The target is a predicted Fe-Mo cluster-binding protein of the NifX family, from Gammaproteobacteria.

Target sequence: MKIAVTSQNRKTVTGHAGRCRRFWIYTVDGGEVADKTLLELSKEESFHDSDSNAPHPLDGVDVLLTGGMGPGLAQRMARKGTEAQVTSETDPDAAIKHYLDSRAG

Starting binder sequence: SMTYEERLQEQTIKVMDARYYILGILLELGVNLAEAIEQGNDSGAALRAIVREAERELRAARRKMRREKRELRRVIRSQ

However plausible they seem, all the structures and binding effects described here were computed, and none was measured.

The first variant combined D17K and E35N in the binder's first helix, and predicted affinity decreased sharply. Asp17 had rested against target Pro71 and hydrogen-bonded to the backbone of Gly72, while Glu35 had formed a salt bridge with target Arg22. With one charge reversed and the other removed, the binder could not be placed reliably. Either replacement could have been responsible, and the starting design remained the running best.

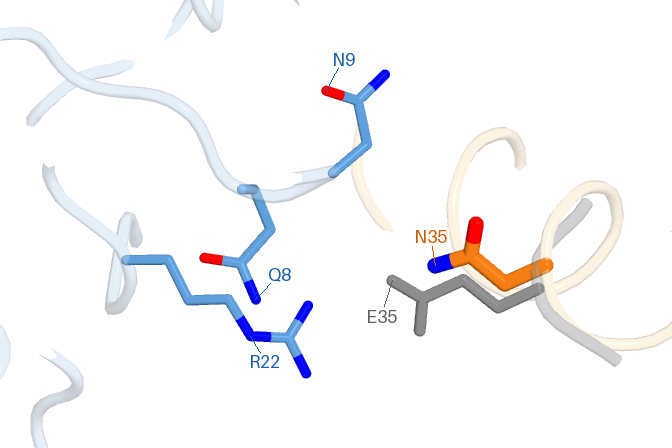
E35N near target Gln8, Asn9 and Arg22, with the variant laid onto the earlier pose; in close-ups the old side chain is gray, the new one orange and the target's residues blue. The close-ups each come from a single predicted structure, whose polar contacts are dashed; the discussion ignores those that don't recur across predictions.

D17Q on its own also gave a much poorer predicted binder, again without a dependable pose, and was dropped. Glutamine can form hydrogen bonds, but it is neutral and longer than aspartate. Target Gly72 lies at the start of a helix, where exposed backbone NH groups often favor a short, negatively charged partner. Asp17 probably supplied that fit.

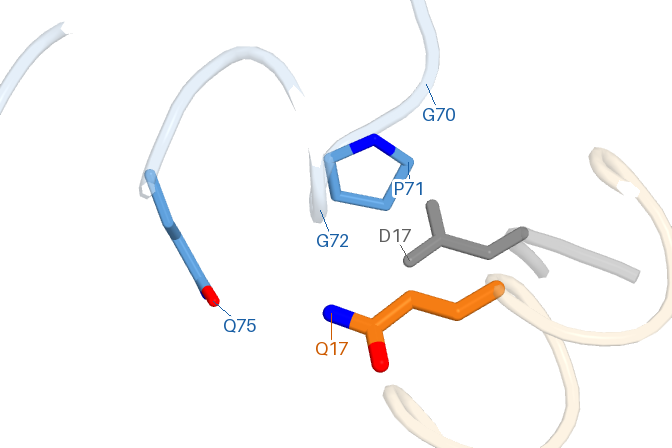
D17Q beside target Gly70, Pro71, Gly72 and Gln75.

With E35Q and E38T, the modelled interface deteriorated. Gln35 traded the salt bridge to target Arg22 for a hydrogen bond to Asn9, and Thr38 kept no lasting contact where Glu38 had paired with target Lys11. Binder Val31 also came away from target Gln8 and Asn9. Removing acids from this basic patch may have loosened that end of the helix, though the two effects could not be separated. Neither replacement was kept.

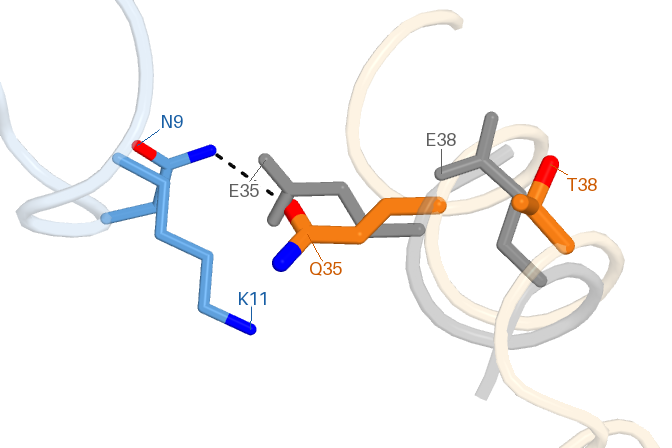
E35Q and E38T with target Asn9 and Lys11, the old binder laid onto the new pose.

Pairing I13S with V31Y left predicted affinity essentially unchanged. The small Ser13 still touched target Pro71, as isoleucine had, and Tyr31 added target Thr14 to valine's contacts with Gln8 and Asn9. Both sites appeared tolerant of a change in size, unless a gain had offset a loss. The starting design stayed in place.

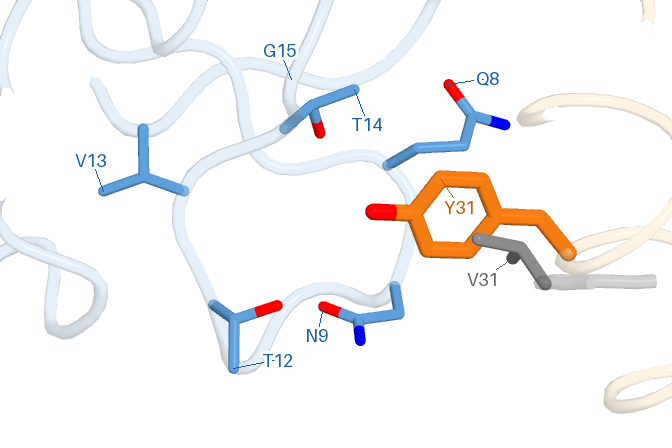
V31Y among target Gln8, Asn9, Thr12, Val13, Thr14 and Gly15.

Y20F and I25T together were expected to hurt, and were set aside. Binder Tyr20 had lain against target His16, Met69 and Gly70, and Ile25 against target Arg19, but the variant had no trustworthy pose to compare. It lacked the tyrosine hydroxyl and put a smaller, polar residue beside the arginine's hydrocarbon stem. This pair alone could not show which mattered.

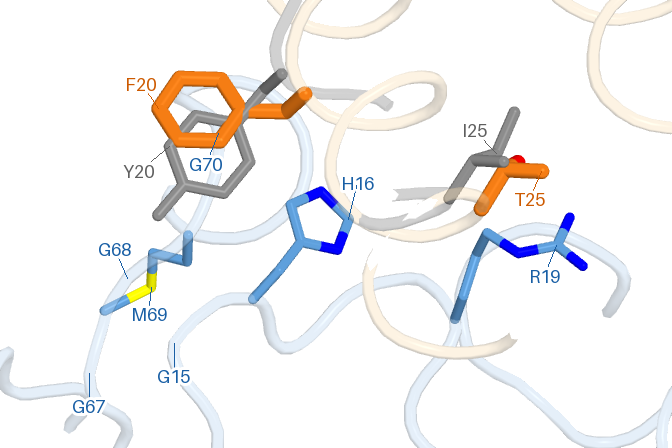
Y20F and I25T with target Gly15, His16, Arg19 and Gly67 through Gly70.

L27I with E38M made a poorer predicted binder and was also discarded. Leu27 had reached target Gly15 and His16, whereas isoleucine, which branches closer to the backbone, reached only Gly15. Met38 could not replace the salt bridge to target Lys11, and binder Val31 lost touch with target Asn9. This was another setback involving the loss of Glu38, although position 27 may have contributed.

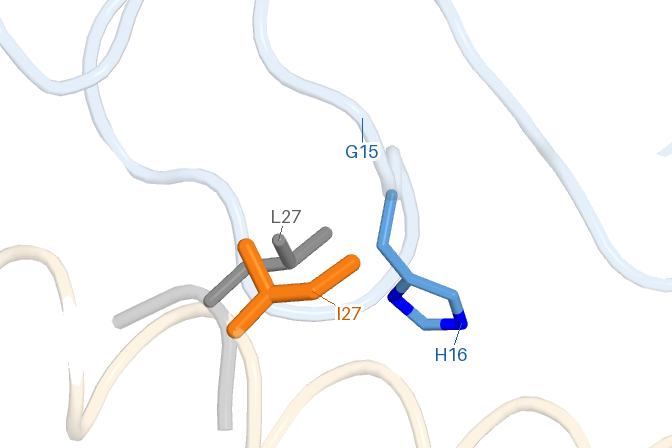
L27I next to target Gly15 and His16.

When Y20H and G24A were introduced, predicted affinity increased. His20 kept tyrosine's contacts with target Met69 and Gly70 and exchanged His16 for Gly68. Ala24 settled against target His16 and Arg19, which glycine had only grazed. Its methyl group may have filled a gap, and alanine also favors a helix more than glycine does. The gain came even though binder Val31 lost its contacts and Glu35 its bridge to target Arg22. The pair was carried forward as the running best.

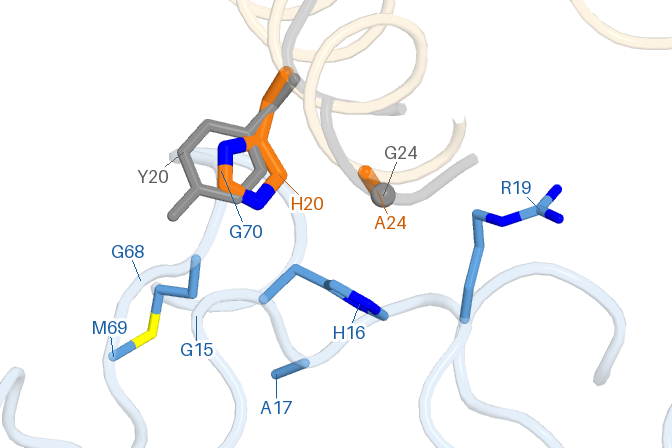
Y20H and G24A with target Gly15, His16, Ala17, Arg19, Gly68, Met69 and Gly70.

The next variant carried I13M and E57Y, and the modelled interface deteriorated badly. Ile13 had leaned on target Pro71, and Glu57 had reached from the binder's second helix to form a salt bridge with target Arg19. No convincing pose remained. Since position 13 had accepted serine, losing the charge pair was a reasonable suspect, though the longer methionine could not be cleared. Both replacements were rejected.

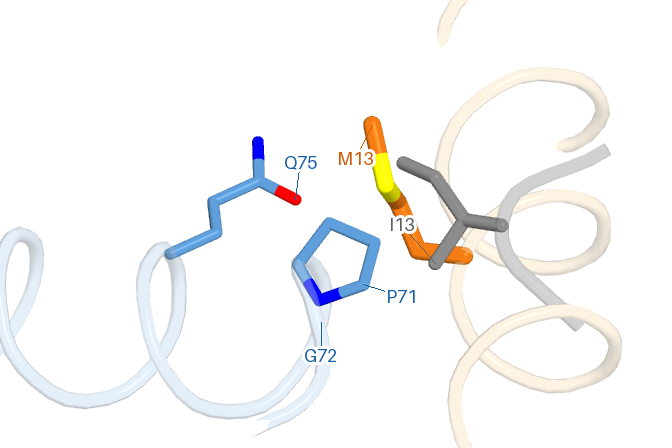
I13M near target Pro71, Gly72 and Gln75.

I13L with D17S caused a large decrease in predicted affinity and was abandoned. Both original residues had met target Pro71, with Asp17 also bonding to the Gly72 backbone, and the variant could not be positioned with any certainty. Leucine was the milder change. Serine is short and polar but uncharged, so the result fitted the idea that position 17 needed its carboxylate.

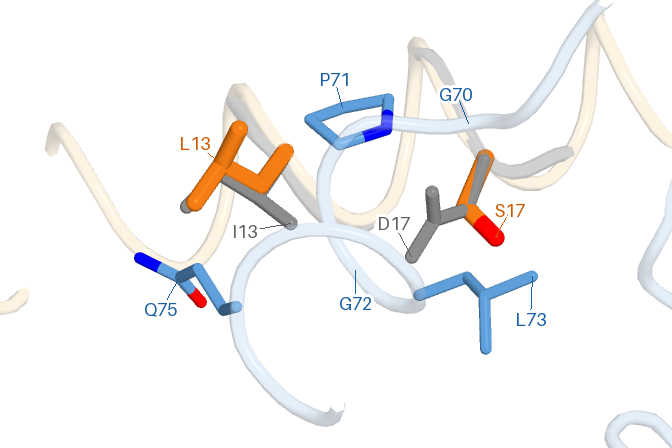
D17S and I13L with target Gly70, Pro71, Gly72, Leu73 and Gln75, the variant laid onto the earlier pose.

L27E, made alone, improved the modelled interface. Leucine had simply rested on target Gly15 and His16. Glutamate kept those contacts, added Thr14 and hydrogen-bonded to the backbone of both Gly15 and His16, suggesting that this loop offered polar groups a hydrocarbon could not satisfy. Binder Leu23 now met target His16, and Val31 returned to target Gln8 and Asn9. In exchange, binder His20 left target Gly68, and Ala24 and Glu28 left target His16. Glu27 joined the running best.

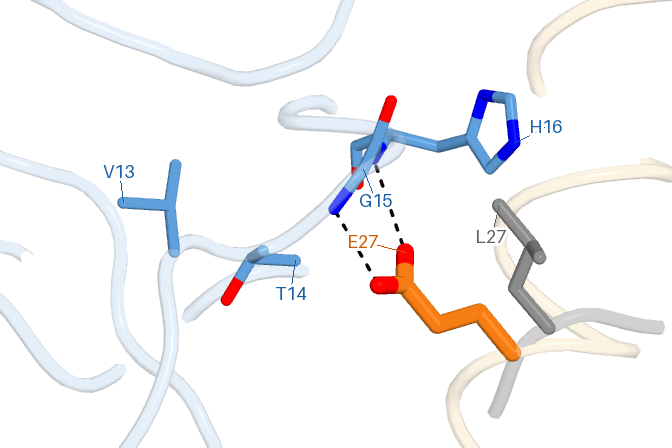
L27E against target Val13, Thr14, Gly15 and His16.

M16G and Q39K produced no appreciable change in predicted affinity. Gly16 scarcely reached target Pro71, which methionine had lain against, and neither residue at binder position 39 held a persistent contact. A salt bridge appeared between binder Glu28 and target Arg21. The methionine seemed dispensable, but this variant was not adopted.

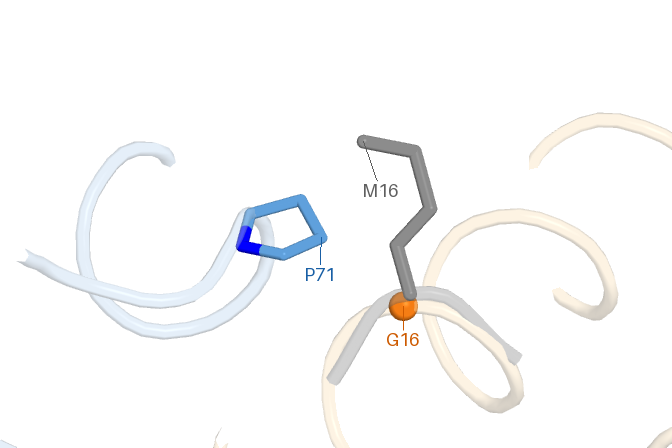
M16G beside target Pro71.

M16G, this time with Y21N, gave a better predicted binder. Gly16 again only brushed target Pro71. Tyr21 had hydrogen-bonded to target Arg19 and lain against both Arg19 and His48; the compact Asn21 hydrogen-bonded to both while still resting on His48. Because M16G had made little difference in the previous variant, the asparagine's amide was the likelier source of the gain. Both replacements entered the running best.

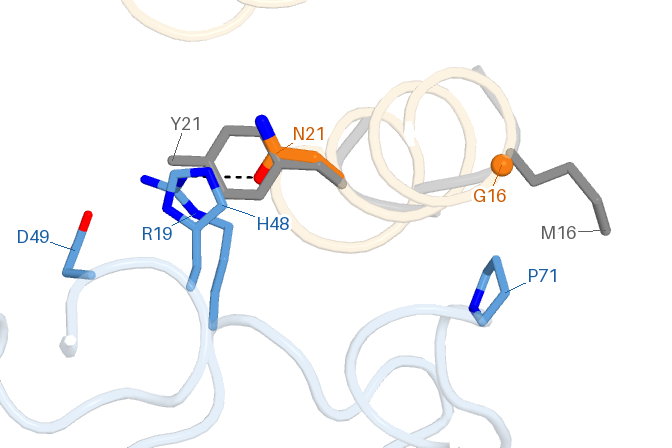
Y21N and M16G with target Arg19, His48, Asp49 and Pro71.

After L23S and E35Q, the modelled interface was about as good as before, and the running best stood. Ser23 preserved leucine's contact with target His16. Glu35 had by now been bridging to target Arg10 and Arg22, whereas Gln35 made only glancing contact with Arg22. Binder His20 gained a hydrogen bond to the backbone of target Gly18, perhaps in compensation. The tolerance of E35Q here hinted that E38T had been the costlier part of their earlier pairing.

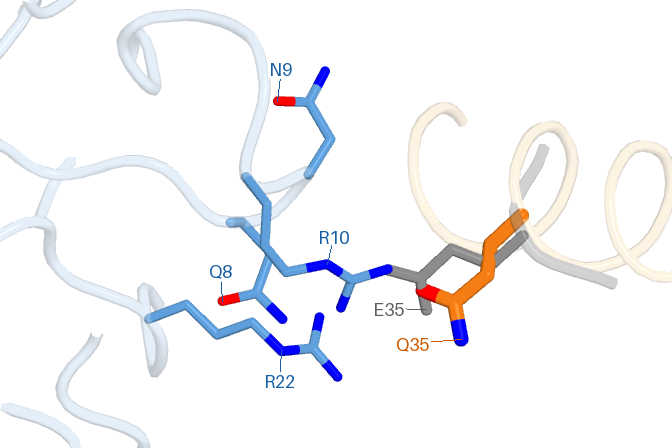
E35Q near target Gln8, Asn9, Arg10 and Arg22.

N21S together with E28D was expected to hurt severely. Ser21 kept the hydrogen bond to target Arg19 but lost asparagine's hold on His48. Asp28 retained glutamate's charge yet hardly reached target Gln8 or Arg19, and the salt bridge to Arg19 disappeared. Binder Asp17 also slipped off target Pro71. Both new side chains were shorter, so reach probably mattered as well as polarity. Neither was retained.

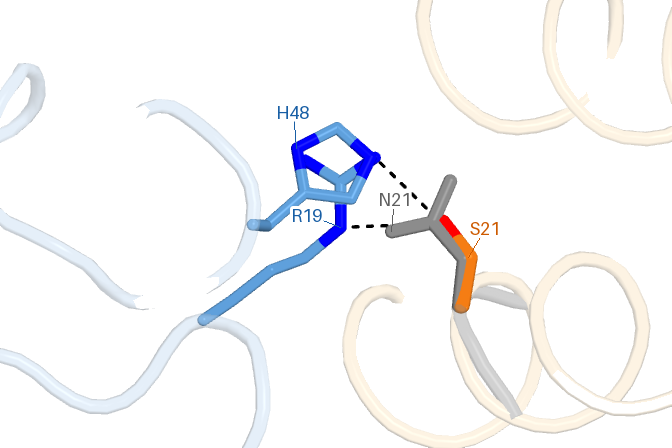
N21S with target Arg19 and His48.

A34E and A45R, in the binder's first and second helices respectively, left predicted affinity about level. Neither position engaged the target consistently before or after the replacement, so the added charges presumably found no partners there. The running best was unchanged.

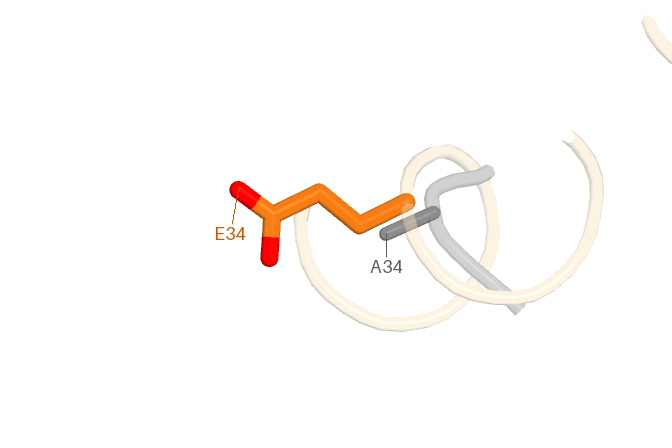
A34E, with no target residue close enough to be drawn.

The combination of E10Q and H20F was neither a better nor a poorer predicted binder, and was not taken up. Binder position 10 stayed clear of the target. Phe20 added target His16 and Gly68 to histidine's contacts with Met69 and Gly70, but touching more residues brought no evident benefit. Either ring seemed able to cover this glycine-rich loop.

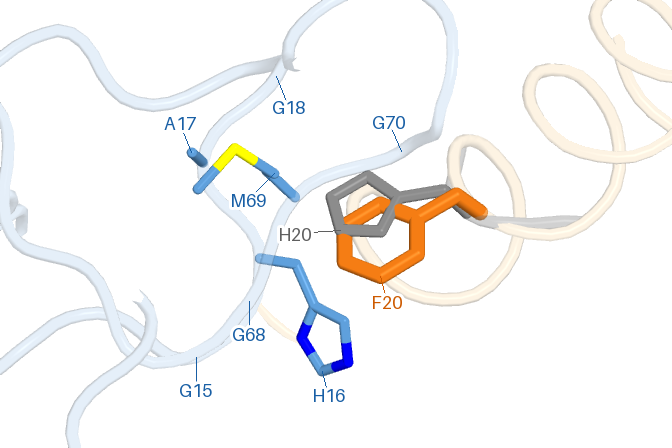
H20F with target Gly15 through Gly18 and Gly68 through Gly70.

H20F with I25V likewise made little difference to the modelled interface, so the running best held. Phe20 made the same broader set of contacts, and Val25 lay against target Arg19 as isoleucine had. Valine and threonine are similar in shape, so the earlier setback with Y20F and I25T may have reflected threonine's polarity, although the surrounding binder sequence had changed since then.

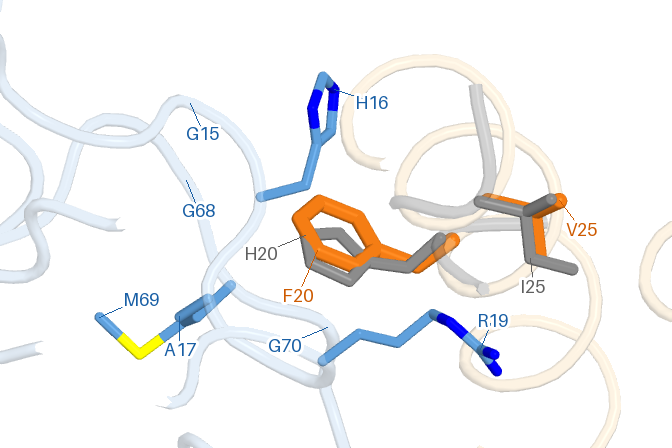
H20F and I25V with target Gly15, His16, Ala17, Arg19, Gly68, Met69 and Gly70.

With E27Q alone, predicted affinity decreased, and glutamate was retained. Gln27 still touched target Thr14, Gly15 and His16 and still hydrogen-bonded to the backbone of the latter two, so the contacts did not explain the drop. Charge plausibly did, since a carboxylate generally accepts stronger hydrogen bonds than a neutral amide.

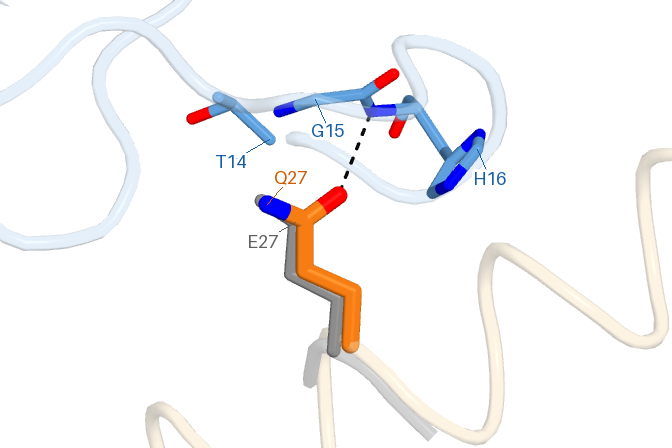
E27Q beside target Thr14, Gly15 and His16.

The best design overall carried M16G, Y20H, Y21N, G24A and L27E. It was a far better predicted binder than the starting design, and its interface was modelled with confidence.

Final binder sequence: SMTYEERLQEQTIKVGDARHNILAILEELGVNLAEAIEQGNDSGAALRAIVREAERELRAARRKMRREKRELRRVIRSQ

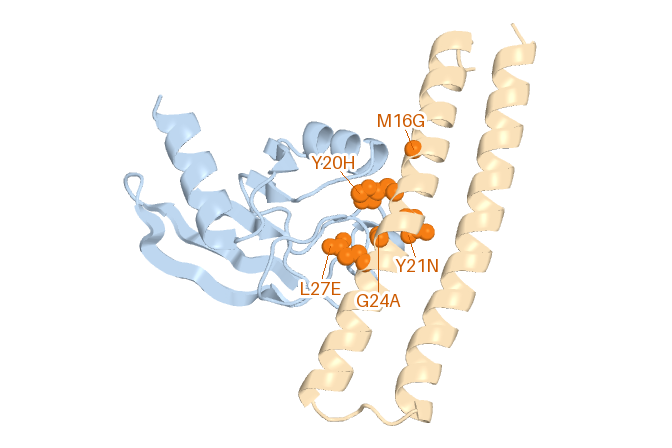
The whole final complex, with the target in pale blue, the binder in pale orange and the side chains that differ from the start as orange spheres.

Taken together, the predictions favored a binder helix presenting well-placed acids to the target's exposed backbone and basic side chains. The clearest preferences, each supported by a single replacement, were for Asp17 at target Pro71 and Gly72, and Glu27 at target Gly15 and His16. Paired replacements also supported Asn21 spanning target Arg19 and His48, Glu28 and Glu57 engaging target Arg19, and Glu38 meeting target Lys11. Among these polar anchors, the models favored histidine or phenylalanine at binder position 20 over target Met69 and Gly70, with alanine at 24 and isoleucine or valine at 25 against target Arg19.

Binder positions 13, 16, 23, 31 and 35 each tolerated at least one replacement, while 10, 34, 39 and 45 offered no gain away from the interface. The changes to avoid, on these predictions, were neutralizing or reversing the anchoring acids, shortening the side chains at 21 and 28 together, and possibly making position 25 polar.